# Antibody edits against a bacterial Cro/CI family transcriptional regulator

The target, a bacterial Cro/CI family transcriptional regulator: MSRAKRAEAKADPADVAIGARIRLFRKARGLSQQALAEVCGVTFQQIQKYERGANRVSGSMMGRIAKAVDRKIAELHGEIAGDPDDQSSLAKLLELAKSQDVQDTLLIMGELSPRDQKVVLAVARTLRDAS

The starting antibody Fv, numbered sequentially along each chain: VH: DVQLQESGPSLVKPSQTLSLTCSVTGDSVTSNNWSWIRKFPGNRLEYMGFVAHLGKVFYNPSLKSRISITRDTSKNQYYLDLNSVTTEDTATYYCANGLLSYWGQGTLVTVSA VL: DIVLTQSPATLSVTPGNSVSLSCRASQSISDELHWYQQKSHESPRLLIKYATESMSGIPSRFSGSGSGTDFTLSINSVETEDFGMYFCQQLFTFPYTFGGGTKLEIK

This is the structural model for those sequences.
Amino acid sequence: MSRAKRAEAKADPADVAIGARIRLFRKARGLSQQALAEVCGVTFQQIQKYERGANRVSGSMMGRIAKAVDRKIAELHGEIAGDPDDQSSLAKLLELAKSQDVQDTLLIMGELSPRDQKVVLAVARTLRDAS
Amino acid sequence: DVQLQESGPSLVKPSQTLSLTCSVTGDSVTSNNWSWIRKFPGNRLEYMGFVAHLGKVFYNPSLKSRISITRDTSKNQYYLDLNSVTTEDTATYYCANGLLSYWGQGTLVTVSA
Amino acid sequence: DIVLTQSPATLSVTPGNSVSLSCRASQSISDELHWYQQKSHESPRLLIKYATESMSGIPSRFSGSGSGTDFTLSINSVETEDFGMYFCQQLFTFPYTFGGGTKLEIK
């Protein structure tokens, strides 16, 4: 494969994971992609590309997005309240966040009661074990 | 727990300004996006606008320059001003957060001579 | 503005039966669609956010499905407390808009 084609074959997993978190935090605030774009001074289409991981978010834009959704920049990078040195957990979260369905599942799970969370987890385990 | 409560007049004369207050408890007025929605007779809902937590405002174009949404951080309140009202502005007015997961109880405002 | 068309306007149902309420958008809105219930003299209650995500405390008989332009709210085994108005709302573009509503009433 040529050097040029290697560079363009897939979206960077880190950019996909950051985009997934942007979408998660934006939706938690009830913001449209258009409203987030206006707050951040970019186009609607640019926010769509960030959320899919199609475009890399610059450091300065990362700061503006984090402020707009009332989150820390570290949370967009995947630092969830916990051990900052847990690189294997970060790598796993980035891998899982590639799927929109997985992202949506995490969001839903976080809003369930503890009892309902246990029910969903039991169903997921049953499906996994039935292979 | 977040609670929202609308207050203001129940009767406003045509051509006057309708002014409503939303009092927020359980959250800071600067830590969320805050919306105004109204329901007309006949069950039609209209999203009027919101103020984002950083202060940028978004207004429904149907209200043009008649609408203003502002905040007072010291009172933990946000406000609706709707200028030059007509009888067609008679509605139940609600405040709500950005996700529309918390709503006030609603206040009926009648515009009549 | 994005127009949301809800059908039917009125749905009469015997408790225990299941129903589906439709919301159709005038353009694709991805999953940016919420469902609300409003009973007489009450404020709207968010049931389902982002097409499929049930809010905490919402009975499991409520579920949402769809994406793009066609969305459905399903109520399995309707209970007497479920009667009232149901609205869909899009958050894809500003101004956000609501559907005209479906009245769910006892048959």

All structures and binding outcomes here come from computation, and none has been measured.

## Heavy-chain Thr53 and light-chain Asn91

Threonine in place of heavy-chain His53, with asparagine in place of light-chain Leu91, is predicted to leave binding about unchanged. In CDR-H2, histidine hydrogen-bonds to the backbone of target Lys67 and Ala68 and rests against Asp70, whereas the shorter threonine only grazes them. In CDR-L3, asparagine trades leucine's packing on target Gly30 for a backbone hydrogen bond. Heavy-chain Leu54 gains target Ala68 while light-chain Phe92 loses target Phe44, so gains and losses may cancel. The starting design remains the parent sequence.

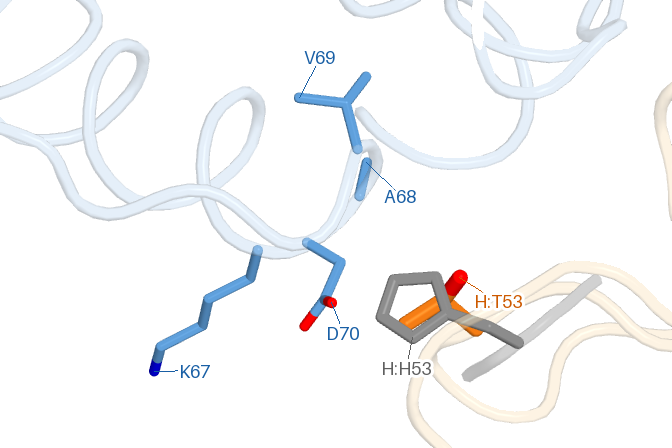
Threonine in place of heavy-chain His53 near target Lys67 to Asp70, with the old side chain gray, the new one orange and the target blue. Each close-up shows one of several predicted models, with close polar atoms joined by dashes; the description keeps to bonds found in a majority of the models.

## Heavy-chain Trp33 and light-chain Asn96

Tryptophan in place of heavy-chain Asn33, with asparagine in place of light-chain Tyr96, is expected to reduce affinity sharply. Asn33 in CDR-H1 hydrogen-bonds to the backbone of target Arg29, and Tyr96 in CDR-L3 both packs and hydrogen-bonds with target Ser32. The variant cannot be placed reliably. Tryptophan may crowd the site, or asparagine may fall short; both are dropped.

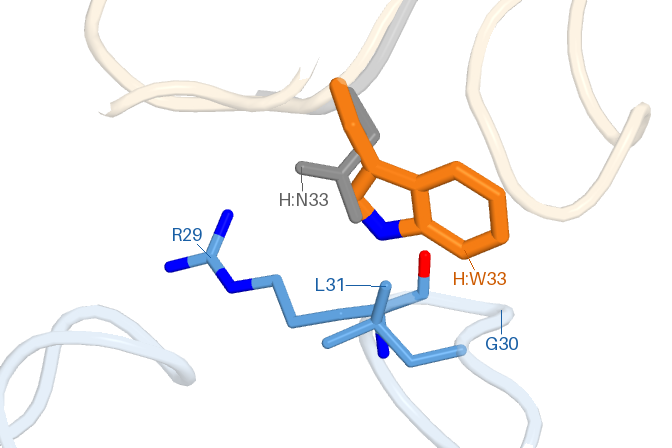
Tryptophan in place of heavy-chain Asn33, overlaid on the earlier pose beside target Arg29, Gly30 and Leu31.

## Heavy-chain Ile54 and light-chain Arg53

Predicted binding holds steady with isoleucine in place of heavy-chain Leu54 and arginine in place of light-chain Glu53. Isoleucine keeps leucine's contact with target Lys67 and adds Val39. Arginine, in CDR-L2, forfeits glutamate's salt bridge to target Lys27 and finds no lasting partner. That bridge may be dispensable, or the extra packing may compensate. The parent sequence stays.

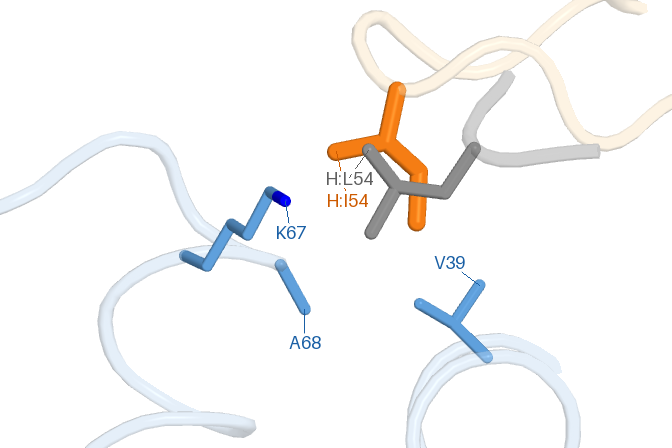
Isoleucine in place of heavy-chain Leu54, near target Val39, Lys67 and Ala68.

## Heavy-chain Trp50 and light-chain Ile50

Tryptophan in place of heavy-chain Phe50, with isoleucine in place of light-chain Tyr50, is predicted to weaken binding greatly. Phe50 lies against target Leu31, while Tyr50 lies along target Lys27 and hydrogen-bonds to its backbone. No dependable pose emerges. Either the larger ring or the missing hydroxyl could be responsible, and neither edit is kept.

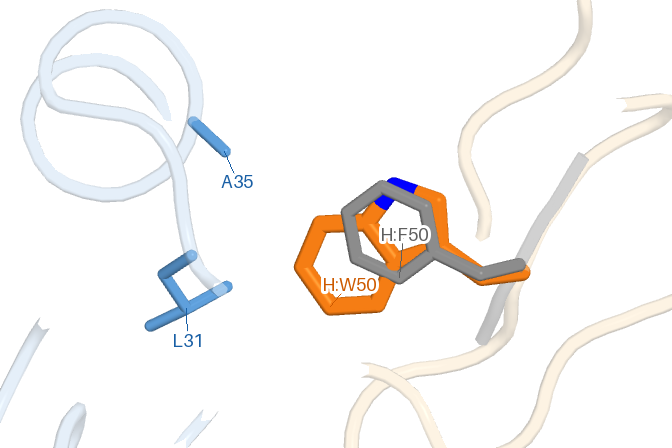
Tryptophan in place of heavy-chain Phe50, overlaid on the earlier pose beside target Leu31 and Ala35.

## Heavy-chain Asp32 and Thr98

Aspartate in place of heavy-chain Asn32, with threonine in place of heavy-chain Gly98, is expected to leave affinity much the same. Position 32 only brushes target Arg29 either way, so the new charge forms no salt bridge. In CDR-H3, glycine skims target Arg29 and Gly30, and threonine settles against Gly30. The pair is not carried forward.

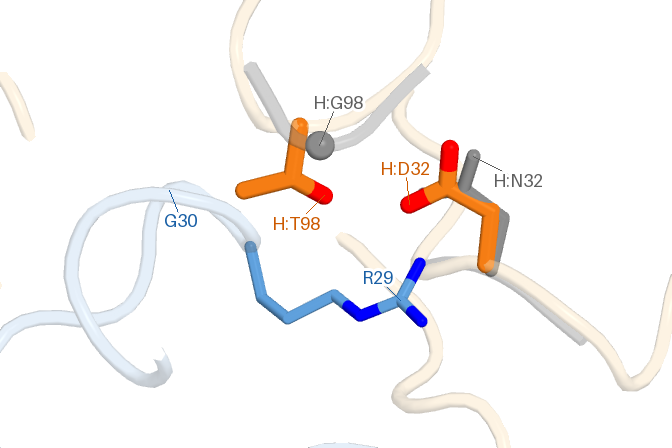
Aspartate in place of heavy-chain Asn32 and threonine in place of Gly98, near target Arg29 and Gly30, with the old binder overlaid on the new pose.

## Light-chain Tyr92 and Asn94

Tyrosine in place of light-chain Phe92, with asparagine in place of light-chain Phe94, is predicted to boost binding. Both rings at 92 meet target Phe44, and both residues at 94 make a backbone hydrogen bond with target Gln34. Light-chain Tyr96 loses its bond to the backbone of target Ser32. These contacts do not explain the gain, though a more polar CDR-L3 may suit the surface near Gln34. This variant becomes the parent sequence.

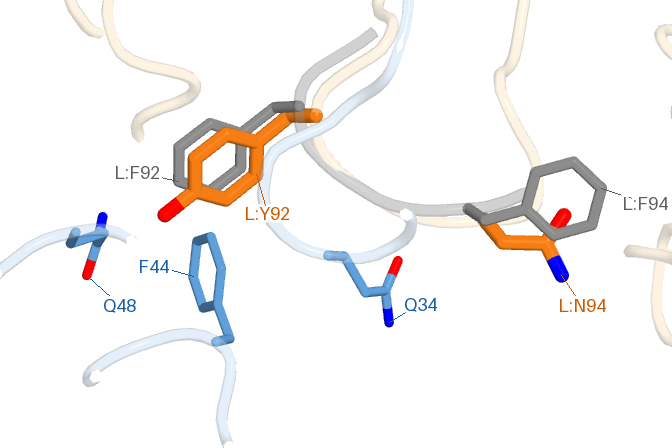
Tyrosine in place of light-chain Phe92 and asparagine in place of Phe94, near target Gln34, Phe44 and Gln48.

## Heavy-chain Asn53 and light-chain Asp30

Asparagine in place of heavy-chain His53, with aspartate in place of light-chain Ser30, is expected to enhance affinity. Asparagine keeps the hydrogen bond to the backbone of target Lys67 but releases Ala68 and Asp70, and heavy-chain Leu54 now packs against Ala68. Neither residue at 30, in CDR-L1, has a stable contact, although aspartate might help through longer-range attraction to target Arg23 and Lys27. Their shares cannot be separated, and both join the parent sequence.

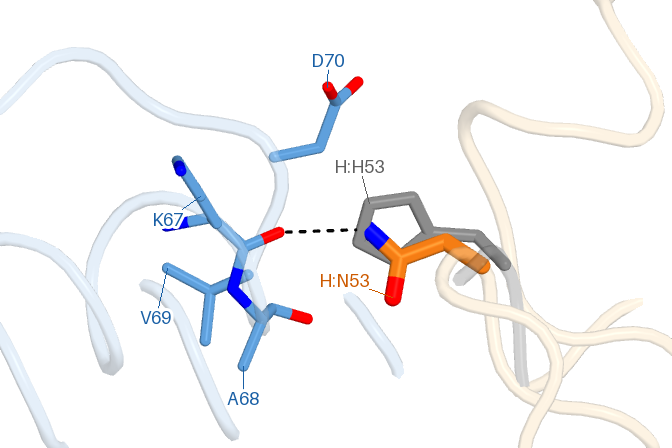
Asparagine in place of heavy-chain His53, near target Lys67 to Asp70.

## Heavy-chain Asp33

Aspartate in place of heavy-chain Asn33 is predicted to diminish binding severely. Asparagine hydrogen-bonds to the backbone of target Arg29, and the variant has no trustworthy pose. Aspartate is similar in size but cannot donate a hydrogen bond, and it would probably set a negative charge against a backbone carbonyl. Asn33 stays.

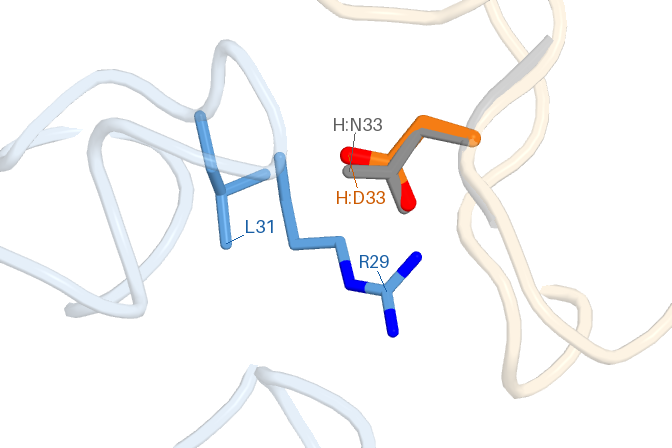
Aspartate in place of heavy-chain Asn33, overlaid on the earlier pose beside target Arg29 and Leu31.

## Heavy-chain Glu56 and Leu98

With glutamate in place of heavy-chain Lys56 and leucine in place of heavy-chain Gly98, affinity is expected to be much reduced. Lys56 in CDR-H2 lies over target Glu38 and Val39, and Gly98 sits just off target Arg29 and Gly30. The variant's placement is uncertain. Repulsion from Glu38 and crowding by leucine are both plausible, and the pair is discarded.

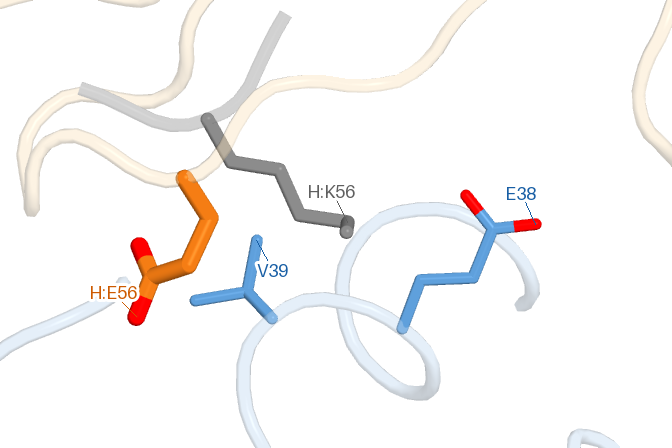
Glutamate in place of heavy-chain Lys56, near target Glu38 and Val39.

## Heavy-chain Tyr50

Tyrosine in place of heavy-chain Phe50 is predicted to weaken binding drastically. Phenylalanine packs against target Leu31, yet adding just a hydroxyl leaves no reliable pose. This suggests a snug, nonpolar site with no room or partner for that group. Phe50 is retained.

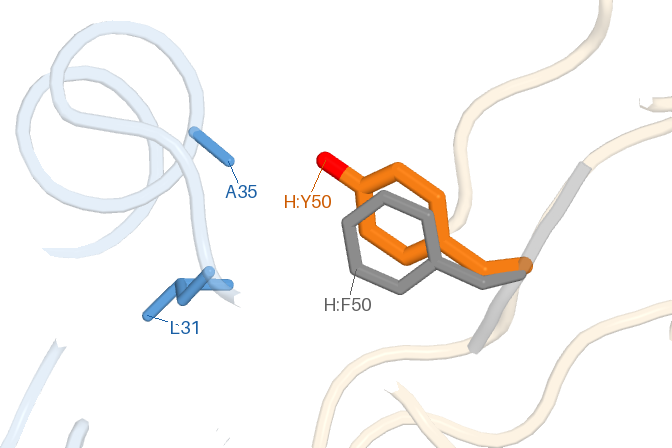
Tyrosine in place of heavy-chain Phe50, overlaid on the earlier pose beside target Leu31 and Ala35.

## Light-chain Lys50

Lysine in place of light-chain Tyr50 is expected to reduce affinity steeply. Tyrosine supplies both packing and a hydrogen bond at target Lys27, and the variant finds no convincing position. Like isoleucine earlier, lysine lacks the ring and hydroxyl; its charge probably also repels Lys27. Tyr50 remains.

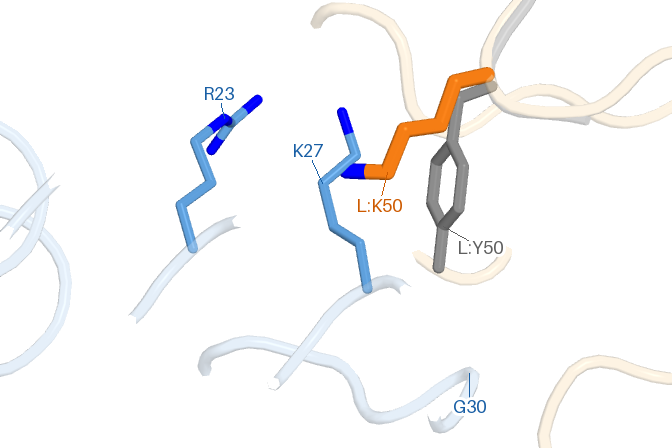
Lysine in place of light-chain Tyr50, overlaid on the earlier pose beside target Arg23, Lys27 and Gly30.

## Light-chain Tyr31

Tyrosine in place of light-chain Asp31 is predicted to diminish binding. Aspartate, in CDR-L1, forms salt bridges with target Arg23 and Lys27, whereas neutral tyrosine holds no steady contact. Light-chain Glu53 regains a bridge to Lys27 that had lapsed in the parent sequence, but this apparently cannot compensate. The edit is dropped.

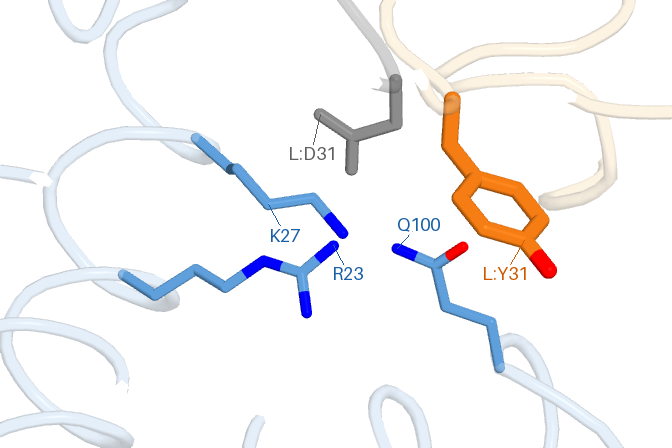
Tyrosine in place of light-chain Asp31, shown with target Arg23, Lys27 and Gln100.

## Heavy-chain Arg98

Arginine in place of heavy-chain Gly98 is expected to reduce affinity. Where glycine hardly reaches the target, arginine packs against target Gly30 and hydrogen-bonds to its backbone. Those contacts do not account for the loss. Bulk, or charge near target Arg29, may outweigh them; a size limit would also fit the threonine and leucine variants. Glycine stays.

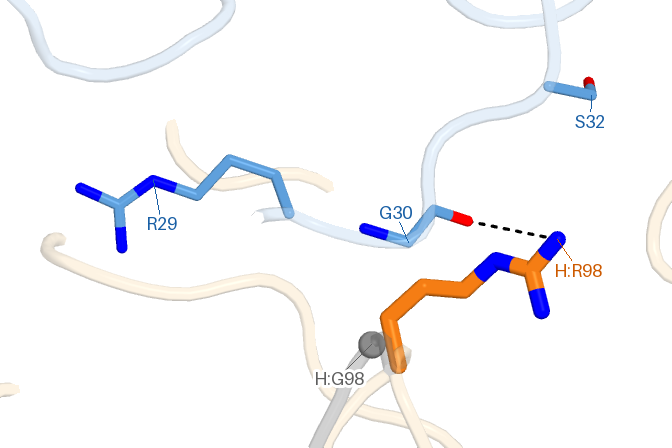
Arginine in place of heavy-chain Gly98, near target Arg29, Gly30 and Ser32.

## Heavy-chain Ser53 and Met99

Serine in place of heavy-chain Asn53, with methionine in place of heavy-chain Leu99, is predicted to weaken binding. Serine hydrogen-bonds to target Asp70, giving up asparagine's bond to the Lys67 backbone. Methionine in CDR-H3 covers target Gly30, as leucine does. Its flexibility may carry a cost, and the swapped bond may too, although the Thr53 variant tolerates losing that bond. Neither edit is adopted.

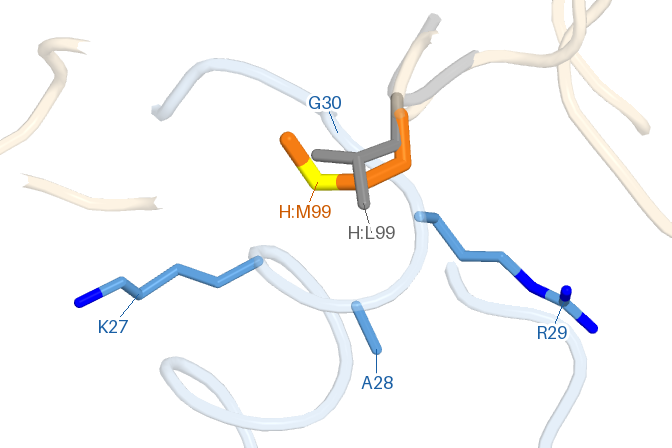
Methionine in place of heavy-chain Leu99, near target Lys27 to Gly30.

## Heavy-chain His52

Histidine in place of heavy-chain Ala52 is predicted to strengthen binding. Alanine in CDR-H2 scarcely reaches target Val39. Histidine packs against target Leu31, Val39 and Ala68 and hydrogen-bonds to the Ala68 backbone, while heavy-chain Leu54 gives up its Ala68 contact. The ring appears to fill a vacant nonpolar hollow while satisfying a polar group at its edge. This variant becomes the parent sequence.

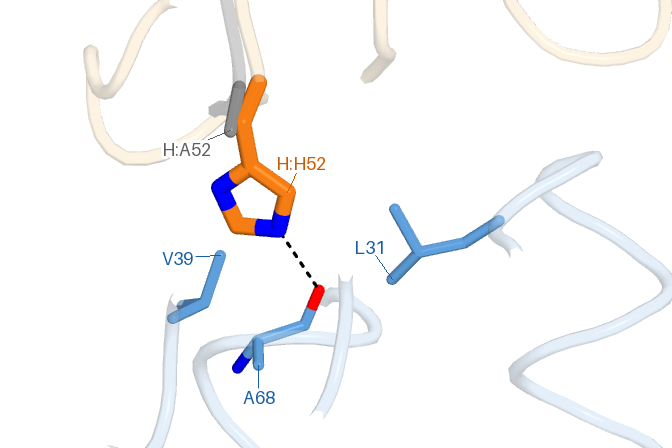
Histidine in place of heavy-chain Ala52, near target Leu31, Val39 and Ala68.

## Heavy-chain His50

Histidine in place of heavy-chain Phe50 is expected to reduce affinity. The smaller, more polar ring loses phenylalanine's contact with target Leu31 and makes no other. Taken with the tyrosine and tryptophan variants, this suggests that both size and nonpolar character matter here. Phe50 stays.

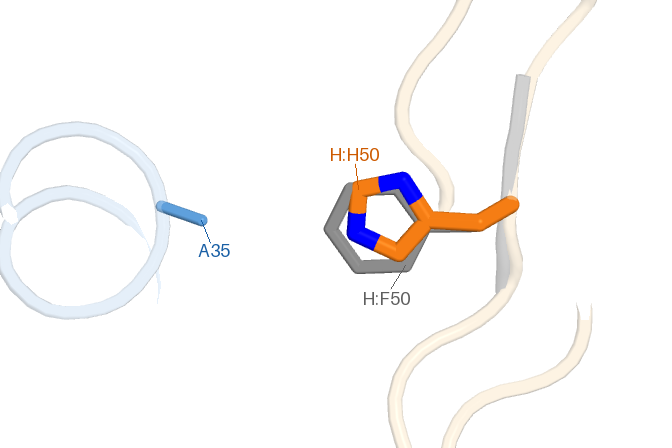
Histidine in place of heavy-chain Phe50 near target Ala35, with the old binder overlaid on the new pose.

## Heavy-chain His53 and light-chain Phe92

Histidine in place of heavy-chain Asn53, with phenylalanine in place of light-chain Tyr92, makes little predicted difference to binding. Histidine keeps the bond to the target Lys67 backbone, adds one to Arg29, and packs against Ala68, Val69 and Asp70. Phenylalanine meets target Phe44 as tyrosine does. These reversions hint, without proof, that light-chain Asp30 and Asn94 matter more in the earlier paired gains. The parent sequence stands.

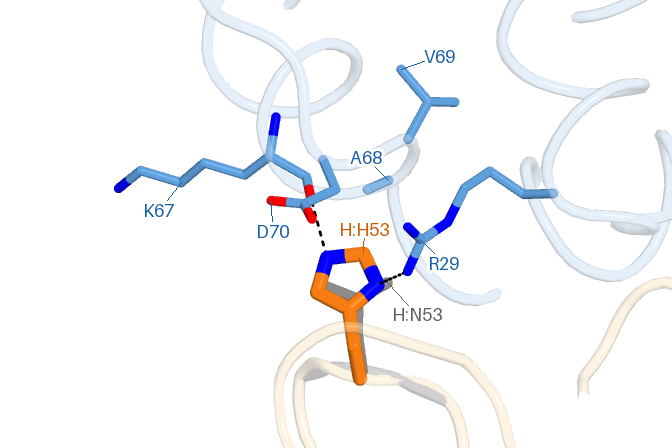
Histidine in place of heavy-chain Asn53 near target Arg29 and Lys67 to Asp70, with the old binder overlaid on the new pose.

## What this target wants from a binder

The best design is the His52 variant, which also carries heavy-chain Asn53 and light-chain Asp30, Tyr92 and Asn94. It has a confidently modelled interface and is predicted to bind far more strongly than the starting design.

Its sequence: VH: DVQLQESGPSLVKPSQTLSLTCSVTGDSVTSNNWSWIRKFPGNRLEYMGFVHNLGKVFYNPSLKSRISITRDTSKNQYYLDLNSVTTEDTATYYCANGLLSYWGQGTLVTVSA VL: DIVLTQSPATLSVTPGNSVSLSCRASQSIDDELHWYQQKSHESPRLLIKYATESMSGIPSRFSGSGSGTDFTLSINSVETEDFGMYFCQQLYTNPYTFGGGTKLEIK

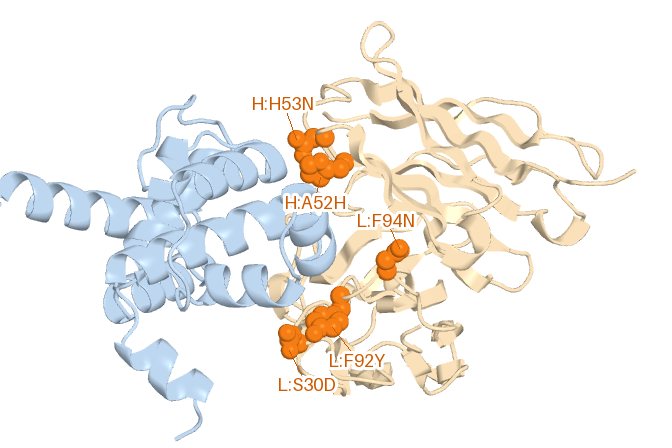
The final complex, with the target pale blue, the binder pale orange and the changed side chains as orange spheres.

On the heavy chain, the predictions favor Phe50 and His52 against target Leu31, with Lys56 and Phe58 over the helix bearing target Glu38 and Val39. They favor a neutral hydrogen-bond donor, heavy-chain Asn33, at the target Arg29 backbone, and asparagine or histidine at heavy-chain 53 for the target Lys67 backbone.

On the light chain, they favor acidic Asp31 and Glu32 facing target Arg23, Arg26 and Lys27, with Tyr50 along Lys27. The favored CDR-L3 offers an aromatic ring at 92 for target Phe44, polar Thr93 and Asn94 for target Gln34, and Tyr96 for target Ser32.

The predictions argue against larger or more polar rings at heavy-chain 50, aspartate at heavy-chain 33, bulky residues at heavy-chain 98, lysine at light-chain 50, and losing the negative charge at light-chain 31.